# Fitting a minibinder to an Actinomyces nucleotidyltransferase domain

How can a small protein grip a surface where oily and charged side chains lie side by side? This site on an Actinomyces nucleotidyltransferase domain mixes leucines and phenylalanines, which favor burial, with arginines and carboxylates, which are costly to strip of water without a polar partner. All structures and binding changes described here were predicted by computation, not observed in experiments.

Target sequence: MTTSATAPSEPVLGPLGLRLRSHRDEVRAYLTGFHMSNVRVFGSTSRGSDRETSDIDLLVQADRAPSLFTLARAERGLQTLLGAPVDIVPDDAIRPDLREQILSEAVPL

Starting binder, 91 residues: MRKEKIEKAKEVLKAQGQDQDMLDYLDDLAESGEKEVYLNVRKKDEEDAEILAKALRDNGMTPDDPDGITVEPRPPDSPYPFYRLRIKLLN

Backbone model:
Amino acid sequence: MTTSATAPSEPVLGPLGLRLRSHRDEVRAYLTGFHMSNVRVFGSTSRGSDRETSDIDLLVQADRAPSLFTLARAERGLQTLLGAPVDIVPDDAIRPDLREQILSEAVPL
Amino acid sequence: MRKEKIEKAKEVLKAQGQDQDMLDYLDDLAESGEKEVYLNVRKKDEEDAEILAKALRDNGMTPDDPDGITVEPRPPDSPYPFYRLRIKLLN
């Protein structure tokens, strides 16, 4: 009987997914400095269909709604760390028309 | 000249009571040496992104270049279309 192993939606990781996983602790620690937690991955990286040219899409919980500029600073730091463009979306600021889709595919980092 | 342009923009924004987060971001850019950056805008309508771009231009983010901020769609390989602002920091 397989119970926890049935989370088969966890995909074979593409190149950026593997890179993100290998830096998981560093990414989490970095985002803590911006008061961001509960880091999740969505988009092509979560599905395992990312390529070297893909963006990394992250969903986060933020204790205070970060400004556009605070998000940009965090994204640039992670881009330097990961070598790929990063888009950080606070989970209380998801576009309403995309919320169900993004939440359904989001996978914990 | 680049740092001088950024410091001039900061003085204008500060006099207008702009957000400290914007000022901190401008400081980071002044130290980075980058000539161009992208700022992700999570708006579904291009018009909303243009309103933000106009506000940033009007508040002096690129005071010497009226075309220093342009709205672009993000690349189409994302399943979540967003707009971004392309911001030129150096002439």

In the starting model, the binder's second helix lay against the target's F69, A72 and R73, while binder loops reached the target's F42, D87 and R95. Each mutant was built from, and compared with, the working design, meaning the best one so far. All changes were made in the binder.

## 1. Position 16

For Q to E at position 16, the predicted outcome was a loss of affinity. The glutamine, in the first helix, had no stable contact with the target, and the mutant could not be placed with confidence. The contacts did not explain the loss, and the starting binder remained the working design.

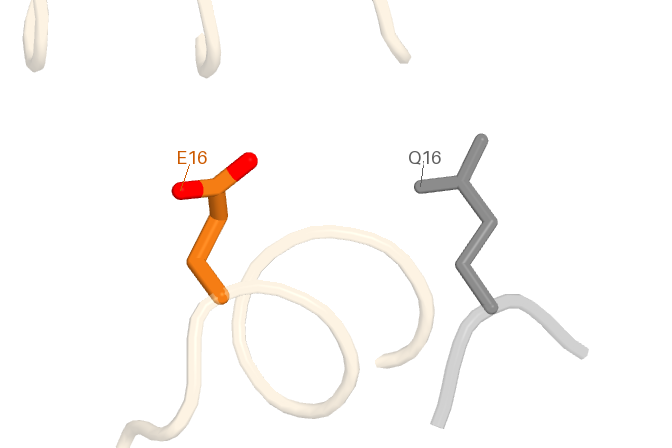
Q to E at position 16, overlaid on the earlier pose with no target residue near enough to draw; close-ups show old side chains in gray, new ones in orange and target residues in blue. The close-ups each come from a single predicted structure, whose polar contacts are dashed; the description keeps to bonds found in a majority of the models.

## 2. Positions 34 and 80

Introducing E to T at position 34 and Y to F at position 80 decreased the binder's predicted affinity. Both sat in loops: E34 had formed a salt bridge with the target's R76, and Y80 had rested against the target's F42, L98 and I102. The mutant, which had no reliable pose, was dropped. Either the missing charge or the missing hydroxyl could have been responsible.

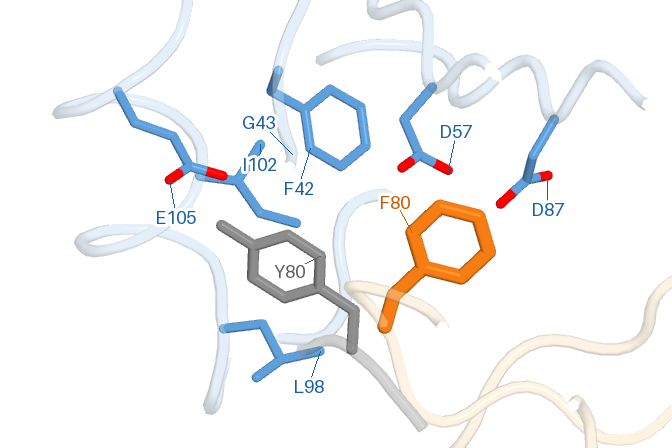
Y to F at position 80, overlaid on the earlier pose, with the target's F42, L98 and I102.

## 3. Positions 19, 25 and 42

With D to V at position 19, Y to R at 25 and R to W at 42, the modelled hold on the target was far looser. The binder's D19 had only grazed the target's S67, but its Y25 had covered the target's F69, A72 and R73. Its loop residue R42 had paired with the target's E75 and D87 and hydrogen bonded to the backbone of I88.

No dependable pose emerged, and the mutant was discarded. An arginine at 25 may have been repelled by the target's R73, and tryptophan could not supply the charge at 42.

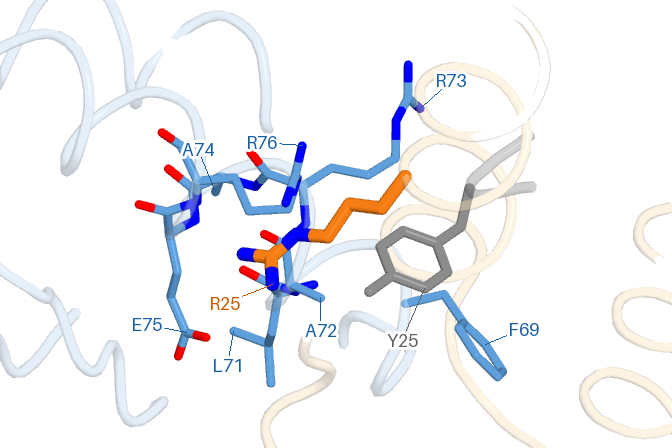
Y to R at position 25, overlaid on the earlier pose, with the target's F69, A72, R73 and R76.

## 4. Positions 29 and 79

In simulations of the complex, the mutant with L to I at position 29 and P to A at 79 was predicted to bind more favorably than the working design. In the second helix, I29 settled against the target's R76, which leucine had only brushed. In the loop, A79 met the target's F42, where proline had made no lasting contact. Closer nonpolar packing at either site may have helped, and both changes were carried forward.

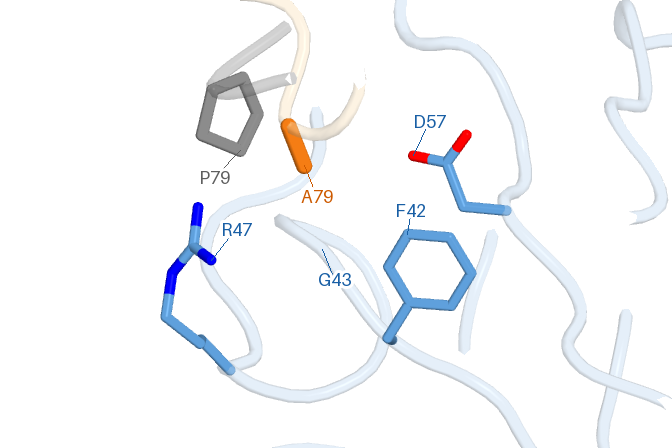
P to A at position 79, with the target's F42, G43, R47 and D57.

## 5. Positions 29, 42 and 52

Next to the working design, the mutant with I to T at position 29, R to Y at 42 and L to F at 52 was predicted to bind far worse. Threonine offered less nonpolar surface to the target's R76, and tyrosine lacked the charge that had paired with the target's E75 and D87. The binder's L52, in the third helix, had lightly touched the target's L68. With the new pose uncertain, no single cause could be identified, and the mutant was set aside.

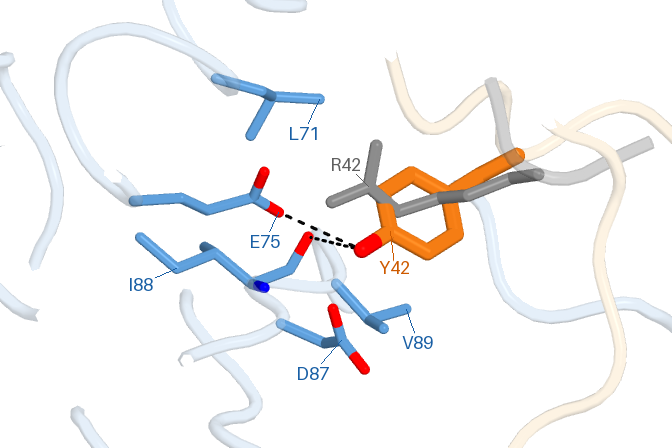
R to Y at position 42, with the target's E75, D87 and I88.

## 6. Positions 29, 42 and 82

For I to N at position 29, R to W at 42 and F to S at 82, the predicted outcome was a large loss of affinity. Polar residues replaced I29 and the loop residue F82, which had leaned on the target's R76 and D87 respectively, and a ring again replaced the binder's R42. Lost packing and lost charge were both plausible causes, but the pose was too uncertain to tell. None of these changes was kept.

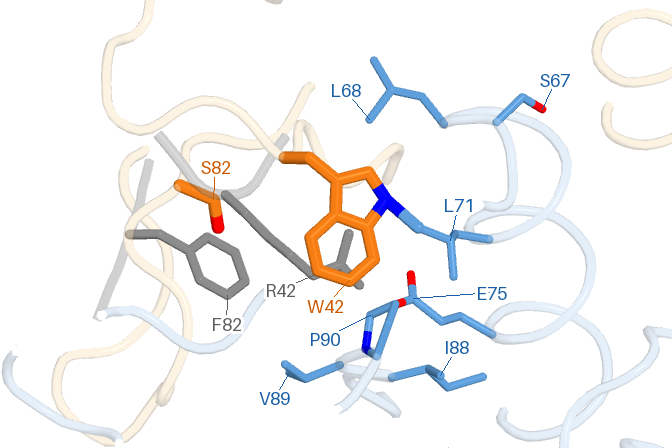
R to W at position 42 and F to S at 82, with the target's L71, E75, I88 and V89.

## 7. Positions 25 and 80

Introducing Y to T at position 25 and Y to F at 80 sharply decreased predicted affinity, so both tyrosines stayed. Y25 had spanned the target's F69, A72, R73 and R76, a reach threonine could hardly match. Y80 had nestled among the target's F42, V89, R95, L98 and I102 and hydrogen bonded to the R95 backbone, which phenylalanine's side chain cannot do. The mutant gave no trustworthy pose to test these explanations.

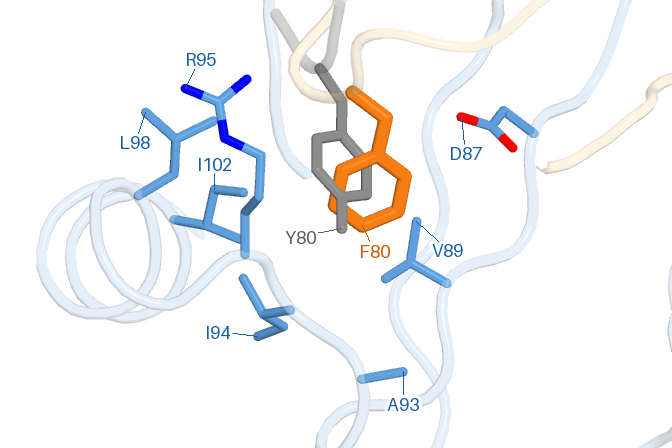
Y to F at position 80, with the target's V89, R95, L98 and I102.

## 8. Positions 39 and 74

With L to N at position 39 and R to K at 74, the modelled hold was neither clearly tighter nor looser. In the first strand, N39 only skimmed the target's L68 and A72, where leucine had packed against L68. In the loop, K74 kept arginine's salt bridge to the target's D87 but not those to D55 and D57.

The pose shifted, and the binder's R42 traded its salt bridges and its bond to the target's I88 for a hydrogen bond to the target's P66 backbone. New contacts apparently offset the old, and the working design stood.

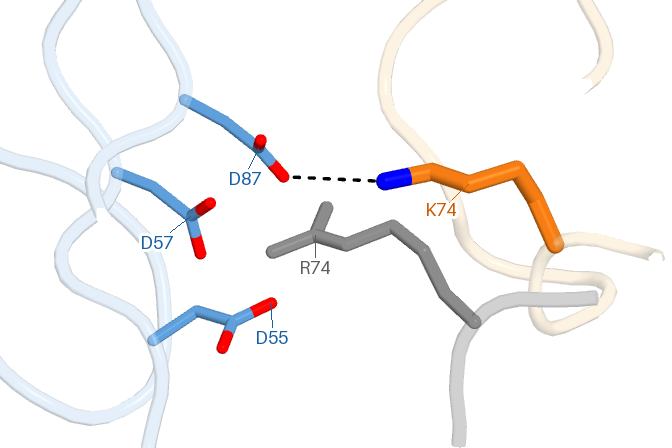
R to K at position 74, with the target's D55, D57 and D87.

## 9. Position 46

In simulations, the mutant with E to L at position 46 was predicted to bind more favorably, and it became the working design. Neither residue, in the third helix, made a stable contact with the target, so the effect was presumably indirect.

The binder moved, its D28 pairing with the target's R76 and its N40 hydrogen bonding to the target's D87. Its R42 left the target's E75, D87 and I88 for the P66 backbone. That switch had also accompanied the neutral mutant 8, so it did not by itself explain the gain.

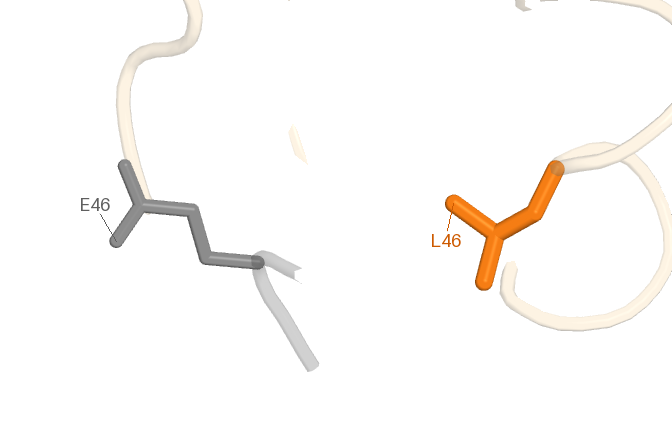
E to L at position 46, with the old binder overlaid on the new pose and no target residue near enough to draw.

## 10. Position 45

Next to the working design, the mutant with D to E at position 45 was predicted to bind about equally well. Both acids rested against the target's L68 from the third helix. The links from the binder's D28 to the target's R76 and from its R42 to the target's P66 disappeared at no evident cost. The longer side chain was not adopted.

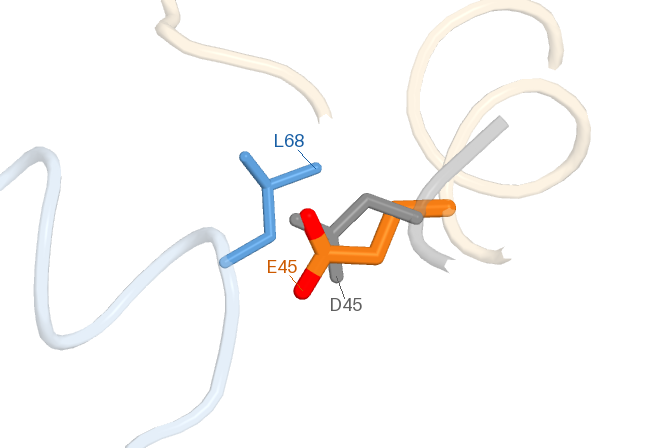
D to E at position 45, with the target's L68.

## 11. Position 77

For D to E at position 77, the predicted outcome was essentially no change in affinity. The loop aspartate had only grazed the target's R95 and L98, and glutamate found no steady partner. There was probably little to lose here, and D77 stayed.

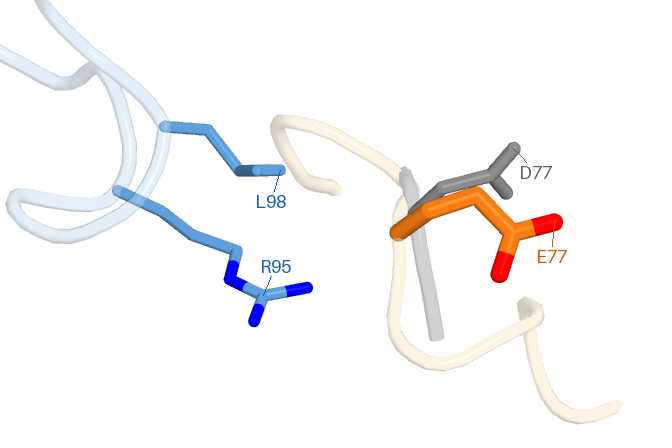
D to E at position 77, with the target's R95 and L98.

## 12. Positions 32 and 74

Introducing S to Y at position 32 and R to Q at 74 left predicted affinity about unchanged. From the second helix, Y32 lay against the target's R76, which serine had scarcely reached. Q74 gave up the salt bridge to the target's D87, and the binder's D28 lost its own to the target's R76. Added packing may have balanced the lost charge pairs. Neither change was retained.

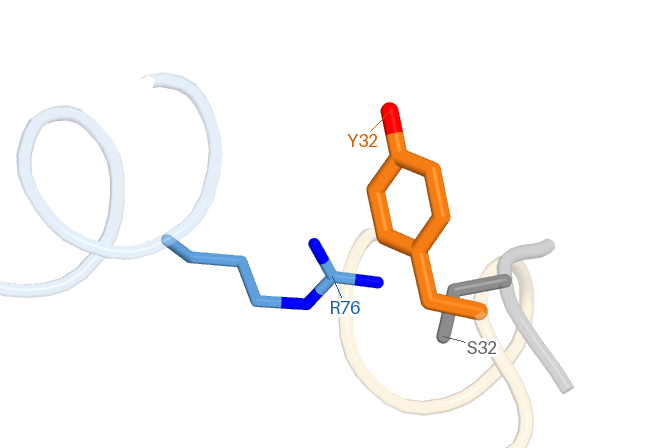
S to Y at position 32, with the target's R76.

## 13. Positions 40, 80 and 81

With N to D at position 40, Y to S at 80 and P to A at 81, the modelled hold was tighter, and all three changes entered the working design. The local contacts did not explain this. In the first strand, N40 had hydrogen bonded to the target's E75 and D87, whereas D40 put a like charge beside them. S80 only brushed the target's A93 and R95, giving up tyrosine's contacts with I88 and V89, and A81 touched R95 more lightly than proline had.

Elsewhere, the binder's D21 gained packing on the target's F69, and its Y25 on the target's R76. Smaller loop residues may have let the second helix seat better, though no change was tested alone.

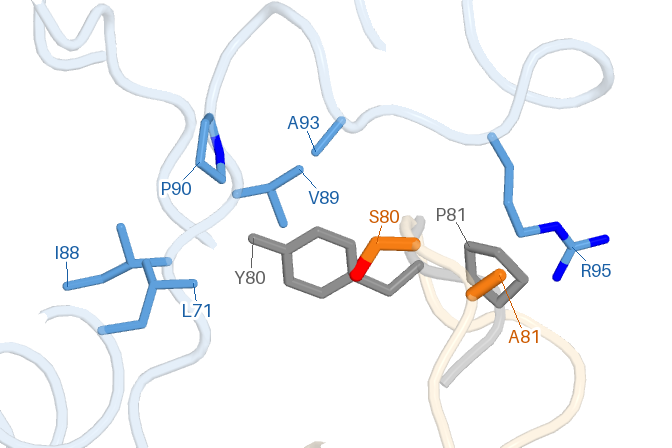
Y to S at position 80 and P to A at 81, with the target's V89, A93 and R95.

## 14. Positions 41, 74 and 77

In simulations, the mutant with V to E at position 41, R to P at 74 and D to A at 77 was predicted to bind far less favorably and was rejected. From the first strand, E41 pressed on the target's L68, which valine had barely reached, and the binder's D45 lost its contact there. Neither P74 nor A77 held on to the target, although R74 had merely sat near the like charge of the target's R95. A carboxylate against leucine, or a loop stiffened by proline, could have been the cost.

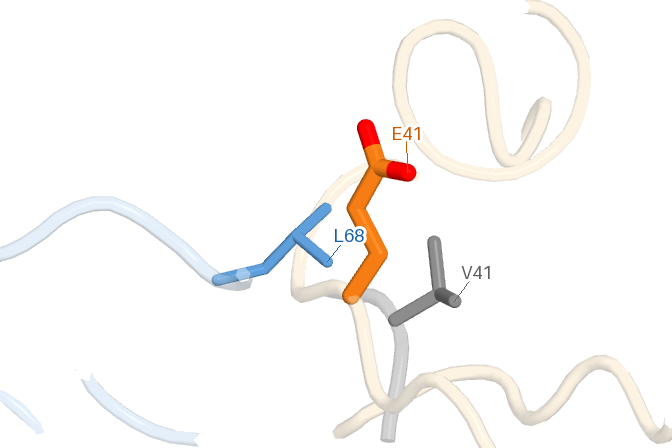
V to E at position 41, with the target's L68.

## 15. Positions 29, 80 and 81

Next to the working design, the mutant with I to L at position 29, S to Y at 80 and A to G at 81 was predicted to bind worse. L29 and G81 touched the target's R76 and R95, respectively, as faintly as their predecessors. Y80 gained packing against the target's L71, V89, P90 and A93, yet the binder's D21 and Y25 lost theirs on the target's F69 and R76. This reversed contacts gained in mutant 13, suggesting that loop bulk came at the helix's expense. The changes were dropped.

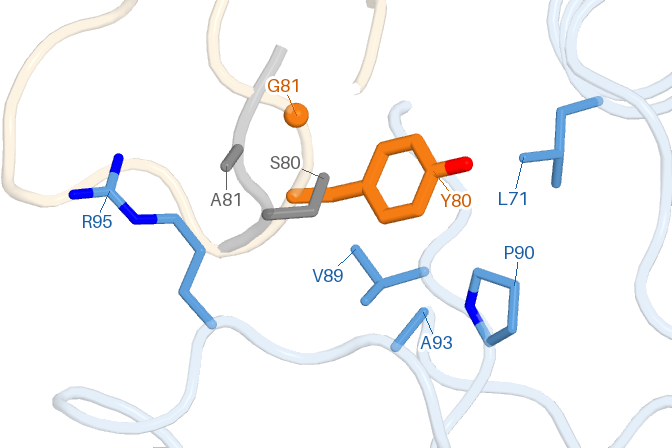
S to Y at position 80 and A to G at 81, with the target's L71, V89, P90, A93 and R95.

## 16. Positions 21, 42 and 52

For D to E at position 21, R to H at 42 and L to F at 52, the predicted outcome was a large loss of affinity. In the second helix, E21 kept a hydrogen bond to the target's S67 and added one to T70, but no longer lay against F69. H42 lost arginine's bond to the target's P66 backbone. F52 met the target's F69 as leucine had, while the binder's D48 lost contact with it. Disturbed packing around that ring or the missing arginine may have been responsible, and the working design stood.

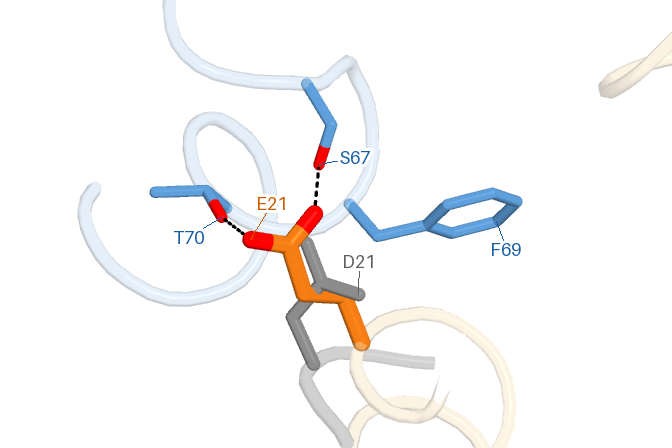
D to E at position 21, with the target's S67, F69 and T70.

## 17. Positions 22 and 34

Introducing M to A at position 22 and E to A at 34 decreased predicted affinity, and neither was kept. In the second helix, A22 still met the target's F69, though with a smaller side chain. A34 could not sustain the salt bridge to the target's R76, and the binder's Y25 also slipped off that arginine. As in mutant 2, losing the glutamate was a plausible but unisolated cause.

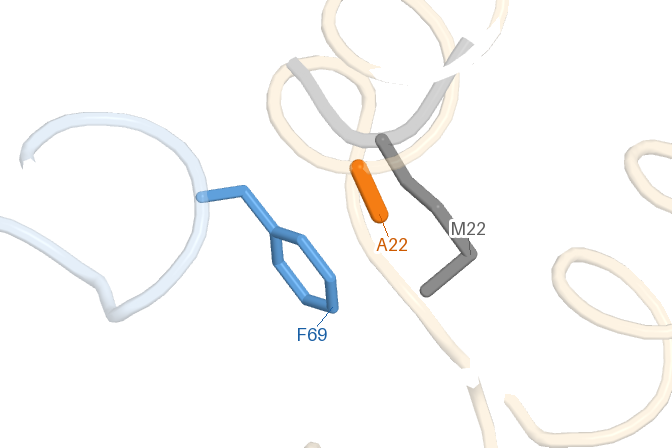
M to A at position 22, with the target's F69.

## The final design

Mutant 13 was the best overall, with a confidently modelled interface and far better predicted binding than the start. It carried L to I at position 29, N to D at 40, E to L at 46, P to A at 79, Y to S at 80 and P to A at 81.

Final sequence: MRKEKIEKAKEVLKAQGQDQDMLDYLDDIAESGEKEVYLDVRKKDLEDAEILAKALRDNGMTPDDPDGITVEPRPPDSASAFYRLRIKLLN

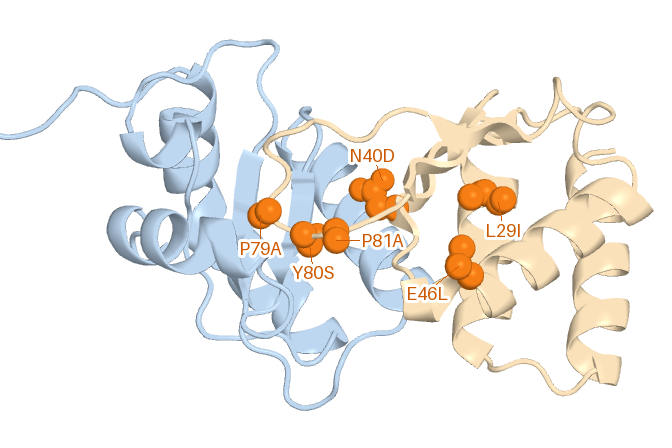
The whole final complex, with the target in pale blue, the binder in pale orange and side chains that differ from the start as orange spheres.

## What this target wants from a binder

The predictions favored close packing around the target's L68 and F69. The binder's L39 and D45 met L68, while its D21, M22, Y25, D48 and L52 surrounded F69. A broad aromatic side chain suited position 25, which also reached the target's A72, R73 and R76. Acids suited the neighboring arginines, with the binder's D24 and D28 pairing with the target's R73, and its E34 with R76.

The predictions also favored arginine at binder position 42, which ended up bonded to the target's P66 backbone, and small residues at 79 to 81. There the binder's A79 met the target's F42 and V89, and the backbone of its P76, S78 and A79 hydrogen bonded to the target's R95.

The changes to avoid, judging from mutants that each carried several, were rings at 42, replacement of Y25 or E34, polar residues at 29, phenylalanine at 52 or 80, and an acid at 41 together with proline at 74. Extra contacts at one position were no guarantee of better predicted binding, which seemed to depend on how the whole binder sat.